# Shaping an antibody Fv against a LuxR-type helix-turn-helix protein

A surface that mixes exposed hydrocarbon with charges of both signs poses a double problem: a binder must cover the nonpolar groups without leaving the charged ones stripped of water and unpaired. The target here, an HTH luxR-type domain-containing protein from Pantoea, presented such a surface across its helices and a connecting loop.

Target sequence: MELKNRHGQKVSLTTDEISLTWFFMTGMEMNKIADWMALPVHAAYYIKQRLMKKLGVKNNSEFIIWFINYRETSENEKAAQSIPERRVGIIK

Starting Fv: VH: EVQLQESGPSLVKPSQTLSLTCSVTGDSISSGLWSWIRKFPGNKLEYMGYILDEELIFYHPSLKSRISITRDTSKNQYYLQLNSVTTEDTATYYCARFYGAYWGQGTSVTVSS VL: DIVLTQSPATLSVTPGDSVSLSCRASQSVDRNLHWYQQKSHESPRLLIKYASTRLSGIPSRFSGSGSGTDFTLSINSVETEDFGMYFCQQTAKELSTFGGGTKLEIK

Predicted complex (target, then binder):
Amino acid sequence: MELKNRHGQKVSLTTDEISLTWFFMTGMEMNKIADWMALPVHAAYYIKQRLMKKLGVKNNSEFIIWFINYRETSENEKAAQSIPERRVGIIK
Amino acid sequence: EVQLQESGPSLVKPSQTLSLTCSVTGDSISSGLWSWIRKFPGNKLEYMGYILDEELIFYHPSLKSRISITRDTSKNQYYLQLNSVTTEDTATYYCARFYGAYWGQGTSVTVSS
Amino acid sequence: DIVLTQSPATLSVTPGDSVSLSCRASQSVDRNLHWYQQKSHESPRLLIKYASTRLSGIPSRFSGSGSGTDFTLSINSVETEDFGMYFCQQTAKELSTFGGGTKLEIK
């Protein structure tokens, strides 16, 4: 899945990186995330560190802020598409 | 349902390379953690290593100099290569998904002259 | 390496008996301890993950308990299909290890 990171660069997230992002944003602790993803805890931390590097975020706060902005941008583009004149710029 | 199946030779000569294939169906190996585990005569289990992707691969320290775990996502297969085998490598070899909720049927490998 | 010591090595029981199998870790694994059953000529079957979570399809007579270094697999009212080998596995460290196993056999 391709999207824009904090710096506006195109990056590609793996299925595991996407799943971890959604679990993390629910407030789930990493050991529980690892259980849900059927991974050892150290592998879940590796995936988190790798995806945070791709996103250009250095800590959990920046990661959360990035996610909020990502959702807002996606919702604004969907709202624009529900109006008769469409604007295209949707990140996959 | 996720299914795993090992394939490869049942007999290998000492000093040669053991090569095994795990074929996976029912899910993509592009996600999850994929393992090789072996069971020695006498019921001792050894975790040999795993691959998550090309950047996260783990090998048992005692095997690190002669083991390789690789994958081919287009074939949905991952592989074990064990170089310079000895009779002490005689075992049943399993491929498995972490926690071992899904195992292959196992393949018996004998190392003998 | 984290050493897992299983006891007893062999447990002989009559169907209907209730039993407890022990797994002791050389250092804390928190709750990263899993239980497997392996019958003759079969692959291991995961029974319990994370010390106490029974997998779907595993009979309720199986239960797990413990944390840290001392873990127990309990089987209430052993049935004839329960005979075989039982292994514990820790996944707290990158090098995962297994216990030596407990053989559950008919008396």

Residues are numbered sequentially along each chain, not by an antibody scheme, and binder residues are labelled heavy-chain or light-chain. The target offered a nonpolar loop (A38, L39, P40), a helix bearing H42, Y46, I47 and R50, and the acids D16 and D35. All structures, and all gains, losses and ties, were computational estimates rather than measurements. Each design was made from the best so far, the baseline, and compared with it.

Design 1. Heavy-chain Y to F at position 50, with L to F at position 52, seemed to diminish predicted affinity greatly. Without its hydroxyl, heavy-chain F50 lay against target H42 but could no longer hydrogen-bond to it. Heavy-chain F52 kept target I47 and also reached D16 and L39. The lost bond may have been the cost, though the edits were not separated. Both were dropped.

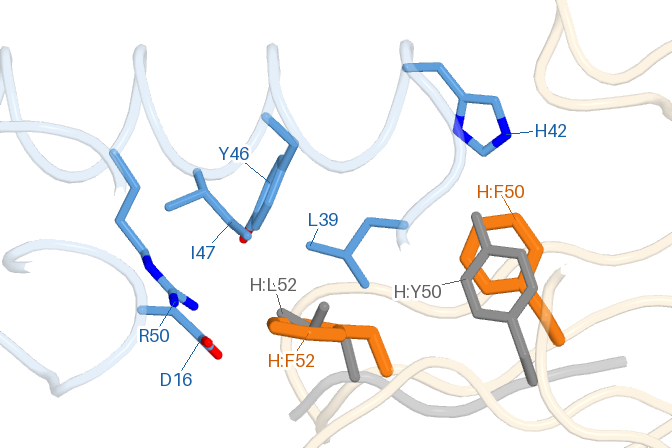
Heavy-chain Y to F at position 50 and L to F at position 52 near target H42 and I47, with old side chains gray, new ones orange and target residues blue. Dashes in these pictures mark polar contacts in a single prediction; some don't hold up in repeat predictions, and the text doesn't count them.

Design 2. With heavy-chain D to E at position 53 and light-chain T to I at position 91, predicted binding went down sharply. Heavy-chain D53 had formed a salt bridge with target R50, and light-chain T91 had grazed target P40. The edited Fv could not be placed reliably, so no new contacts could explain the loss. The baseline stood.

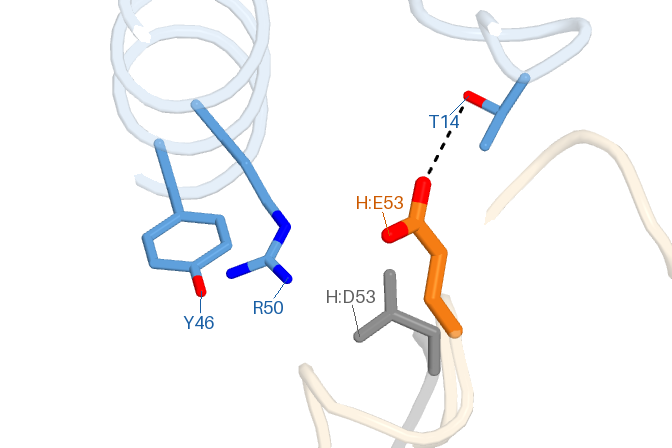
Heavy-chain D to E at position 53, with target T14, Y46 and R50.

Design 3. Heavy-chain G to M at position 32 and E to Q at position 55 made modelled binding weaker. Heavy-chain M32 merely kept glycine's backbone hydrogen bond to target D16. Heavy-chain Q55 lost a faint contact with target R50, and perhaps some charge attraction, while heavy-chain Y99 lost its hydrogen bond to target D35. Neither edit was kept.

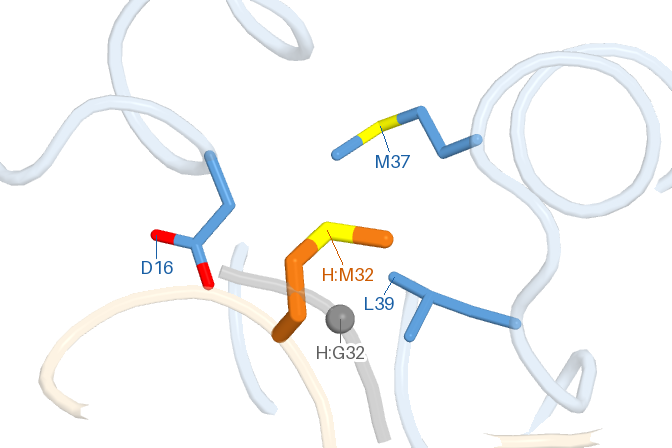
Heavy-chain G to M at position 32, with target D16, M37 and L39.

Design 4. Light-chain E to P at position 94 and S to M at position 96 amounted to a predicted gain for binding. Proline rested against target H42, as glutamate had. Methionine reached target P40, where serine had made no steady contact, and covering this nonpolar ring plausibly helped. Although heavy-chain Y99 lost its hydrogen bond to target D35, both edits entered the baseline.

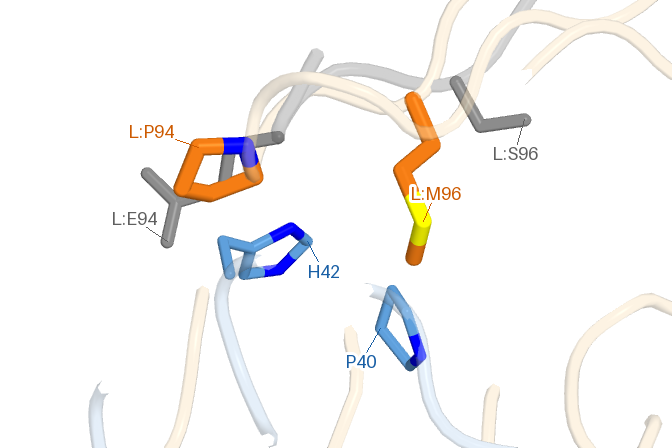
Light-chain E to P at position 94 and S to M at position 96, with target P40 and H42.

Design 5. The thing to know about heavy-chain L to Y at position 56 and Y to G at position 99, with light-chain N to H at position 32, is that they strengthened the predicted interaction. Leucine had met only target Y46, whereas heavy-chain Y56 also covered target H42 and A43, hydrogen-bonding to both backbones and the histidine side chain. Heavy-chain D53 gained a hydrogen bond to target Y46, while heavy-chain Y50 lost its bond to target H42. The other two edited positions stayed marginal, but their share was not isolated. All three edits were carried forward.

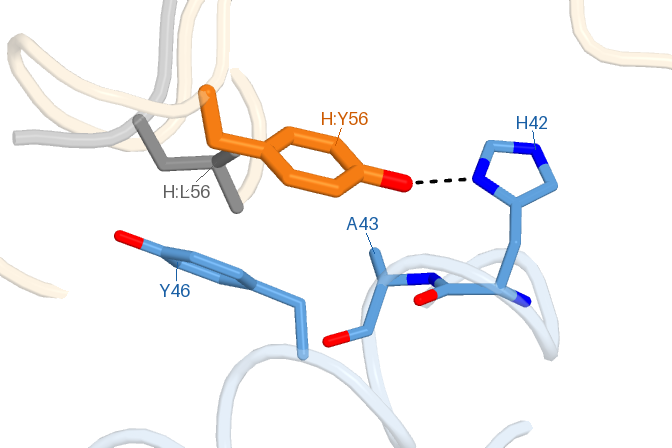
Heavy-chain L to Y at position 56, with target H42, A43 and Y46.

Design 6. Heavy-chain S to G at position 31 and light-chain Y to R at position 50 seemed to leave predicted affinity intact. Arginine added a salt bridge to target D35, while glycine gave up serine's hydrogen bond to the backbone of target D16. These and other exchanges may have cancelled out, and the baseline was retained.

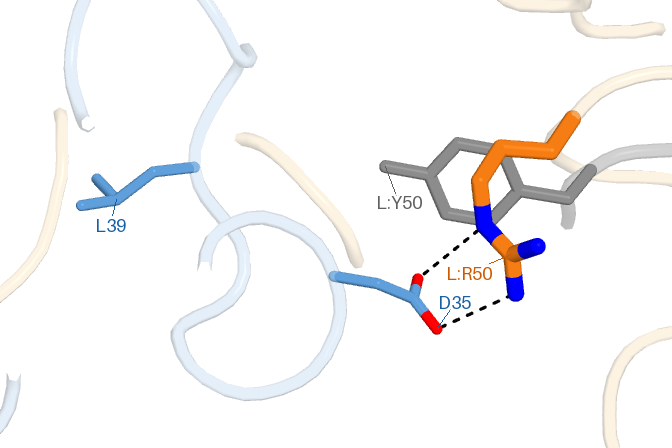
Light-chain Y to R at position 50, with target D35 and L39.

Design 7. After light-chain K to F at position 49 and P to D at position 94, computed binding went down. Light-chain K49, a framework residue, had paired its charge with target D35. Phenylalanine could not, and in a shifted pose it only brushed target R86, I90 and I91. The new aspartate, like proline, grazed target H42, and light-chain M96 lost target P40. The broken salt bridge was a plausible cause, and both edits were discarded.

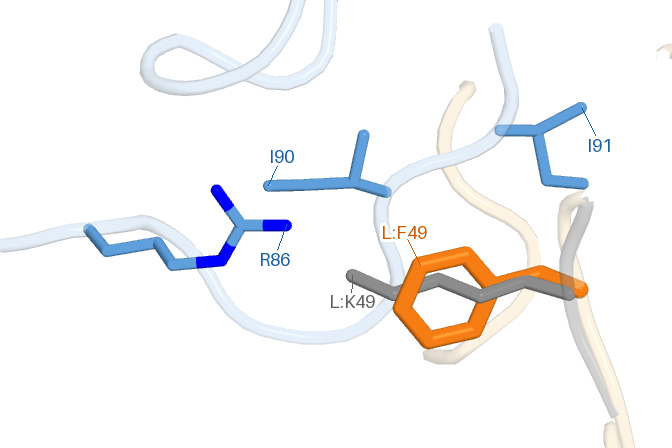
Light-chain K to F at position 49, with the old binder laid onto the new pose beside target R86, I90 and I91.

Design 8. Light-chain T to S at position 91 and A to L at position 92 made predicted binding stronger. Both positions went from no steady contact to light contact around target V41 and H42. The clearer changes lay nearby: light-chain H32 hydrogen-bonded to target N31, light-chain Y50 bonded to the backbone of target L39, and light-chain P94 settled against target H42. This suggested an indirect benefit through better seating of the light chain. Both edits joined the baseline.

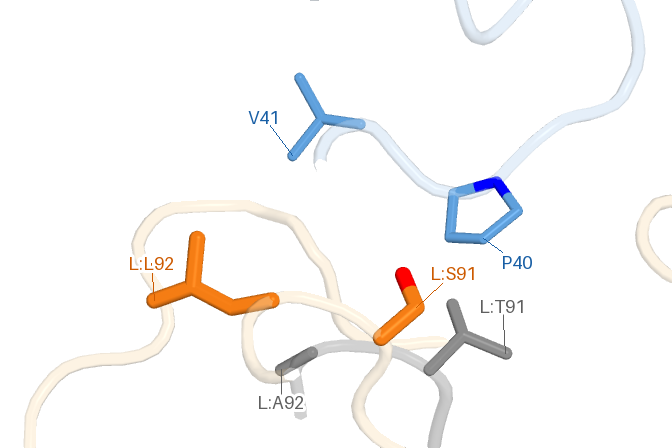
Light-chain T to S at position 91 and A to L at position 92, with target P40 and V41.

Design 9. Heavy-chain D to T at position 53, with light-chain Y to G at position 50 and S to K at position 91, was a large predicted loss for binding. Threonine surrendered the salt bridge to target R50 and the hydrogen bond to Y46. Glycine abandoned target D35 and L39, and lysine found no steady partner. With both chains losing contacts, no single edit could be blamed, and none was kept.

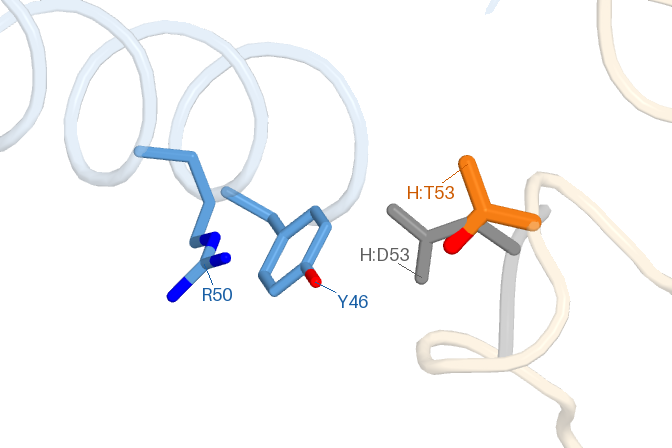
Heavy-chain D to T at position 53, with target Y46 and R50.

Design 10. Heavy-chain L to F at position 52 and light-chain S to F at position 91 left the modelled interaction essentially alone. Heavy-chain F52 added target L39 to its contacts with Y46 and I47, and light-chain F91 lay against target P40, which serine had only grazed. The baseline stayed, but this tolerance of heavy-chain F52 cast suspicion on the other edit in design 1, albeit in a different background.

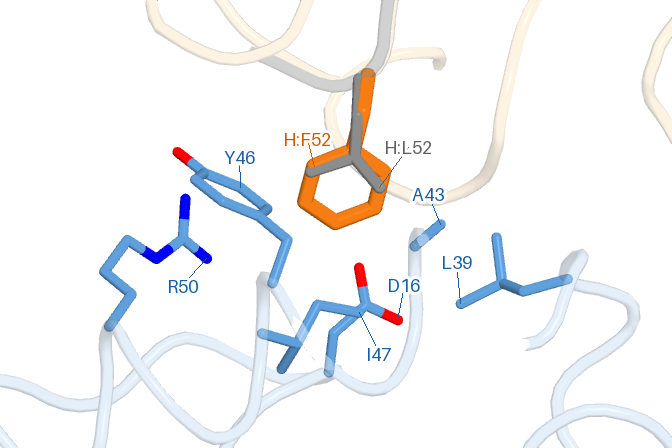
Heavy-chain L to F at position 52, with target L39, Y46 and I47.

Design 11. Heavy-chain S to W at position 31 and light-chain Y to F at position 50 appeared to preserve computed affinity. Tryptophan turned a glancing contact into packing with target T15 and I91. Phenylalanine stayed against target D35 but lost the hydrogen bond to the L39 backbone, so that bond was either dispensable or compensated. The baseline was unchanged.

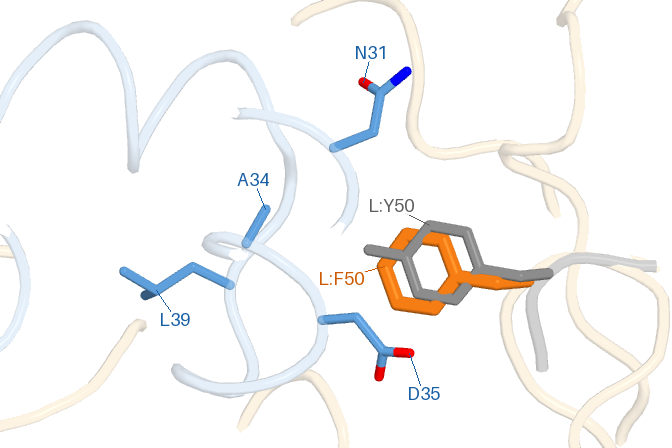
Light-chain Y to F at position 50, with target N31, D35 and L39.

Design 12. With heavy-chain Y to R at position 56 and G to N at position 99, predicted binding fell. Arginine kept target Y46 but lost A43 and both hydrogen bonds to H42, while asparagine made firmer contact with target A38. Heavy-chain D53 and light-chain Y50 also lost contacts, so the cost may have been spread across the interface. Both edits were dropped.

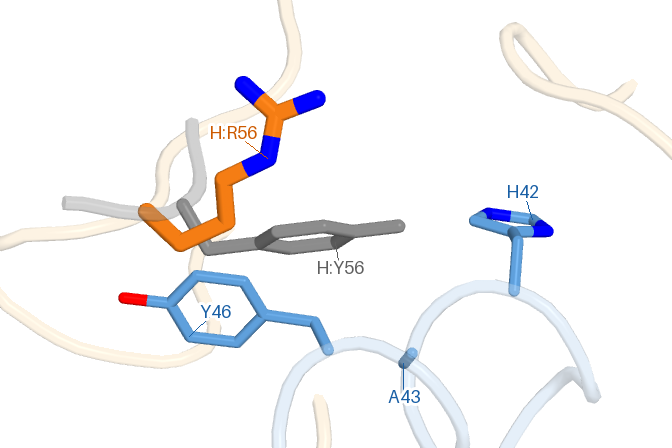
Heavy-chain Y to R at position 56, with target H42, A43 and Y46.

Design 13. Heavy-chain S to T at position 31 and G to L at position 99 made modelled binding little different. Threonine sat more closely against target D16 than serine had, and leucine, like glycine, only skimmed target A38. Both positions looked peripheral, and the baseline held.

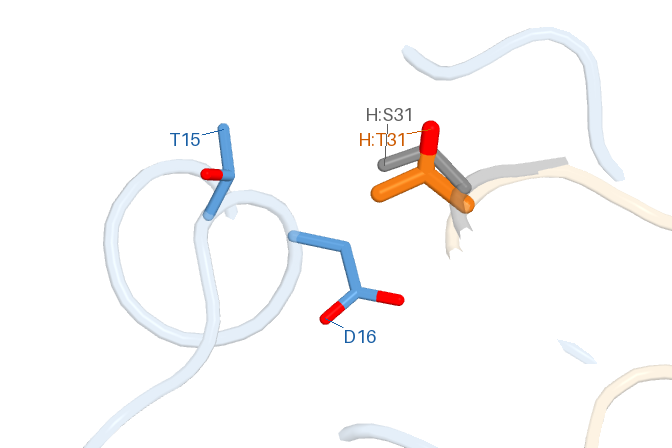
Heavy-chain S to T at position 31, with target T15 and D16.

Design 14. Light-chain H to N at position 32 and M to D at position 96 counted as a predicted loss for binding. Asparagine lost histidine's hydrogen bond to target N31 and most of its contact with V41. Aspartate gave up methionine's packing against target P40, a nonpolar ring with little to offer a carboxylate. Either edit could have contributed, and neither was kept.

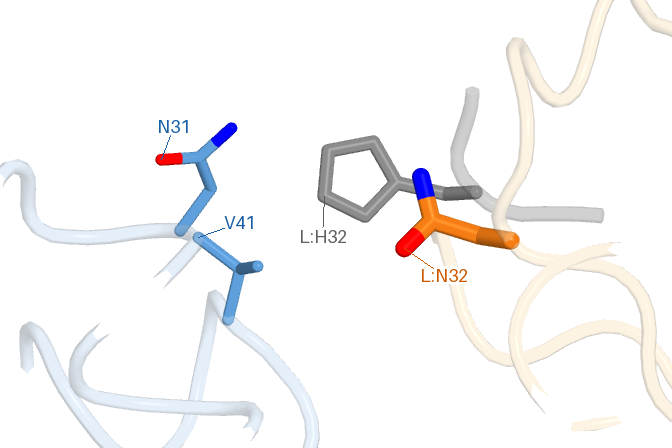
Light-chain H to N at position 32, with target N31 and V41.

Design 15. The net effect of heavy-chain D to E at position 53 and Y to R at position 56, with light-chain Y to L at position 50, was to leave the predicted interaction about the same. Glutamate kept the salt bridge to target R50 and gained a hydrogen bond to T14, though it approached the like charges of D16 and E17. Arginine retained only target Y46, and leucine only target D35. Glutamate's new contacts may have offset those losses, and evidently it was not always as costly as design 2 might suggest. The baseline remained.

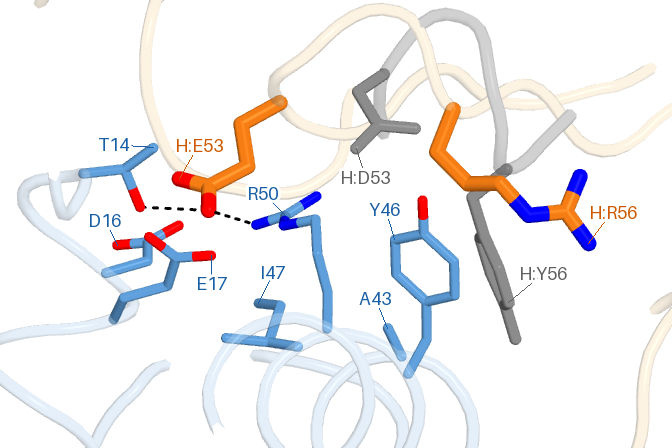
Heavy-chain D to E at position 53 and Y to R at position 56, with target T14, Y46 and R50.

Design 16. Heavy-chain G to L at position 32 and Y to I at position 56, with light-chain L to Y at position 92, were a non-event for predicted binding. Isoleucine exchanged tyrosine's hydrogen bonds for packing along target Y46, I47 and R50, while the other edited positions stayed marginal. That packing, with a new salt bridge from heavy-chain E55 to target R50, may have compensated. The edits were not adopted.

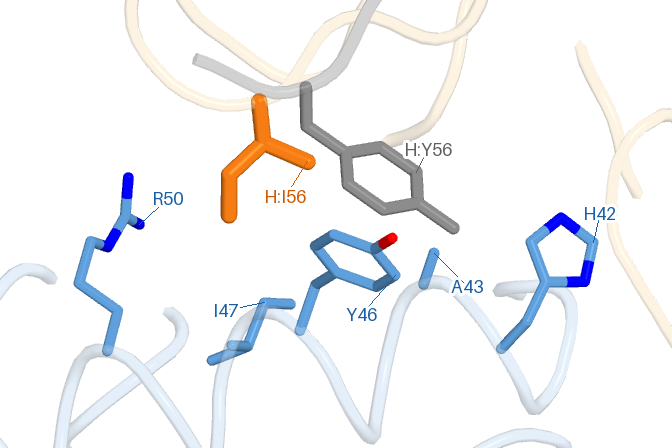
Heavy-chain Y to I at position 56, with target H42, Y46, I47 and R50.

The best overall was design 8, which had a confidently modelled interface and was predicted to bind far better than the start. It carried heavy-chain Y56 and G99 and light-chain H32, S91, L92, P94 and M96.

Final Fv: VH: EVQLQESGPSLVKPSQTLSLTCSVTGDSISSGLWSWIRKFPGNKLEYMGYILDEEYIFYHPSLKSRISITRDTSKNQYYLQLNSVTTEDTATYYCARFGGAYWGQGTSVTVSS VL: DIVLTQSPATLSVTPGDSVSLSCRASQSVDRHLHWYQQKSHESPRLLIKYASTRLSGIPSRFSGSGSGTDFTLSINSVETEDFGMYFCQQSLKPLMTFGGGTKLEIK

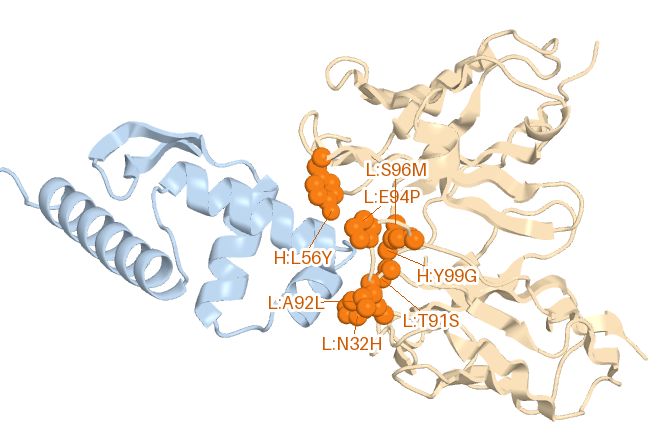
The final complex, with the target pale blue, the binder pale orange and side chains that differ from the start as orange spheres.

The predictions favored a nonpolar core with polar partners around it. Heavy-chain L33 and F98 and light-chain M96 covered the target loop at P40. Heavy-chain Y50 and light-chain P94 met target H42, and heavy-chain position 52 suited leucine or phenylalanine against target Y46 and I47. At heavy-chain position 56, tyrosine combined packing with hydrogen bonds, although isoleucine and arginine were tolerated in certain combinations.

Around that core, the predictions favored an acid at heavy-chain position 53 for target R50, lysine at light-chain position 49 for target D35, and histidine at light-chain position 32 for target N31. Heavy-chain positions 31 and 99 were fairly permissive, and light-chain position 50 accepted several large side chains. Because edits always came in groups, the cautions remain inferences: avoid breaking either salt bridge, stripping the hydroxyl from heavy-chain Y50, or placing a charge at light-chain position 91 or 96, beside target P40.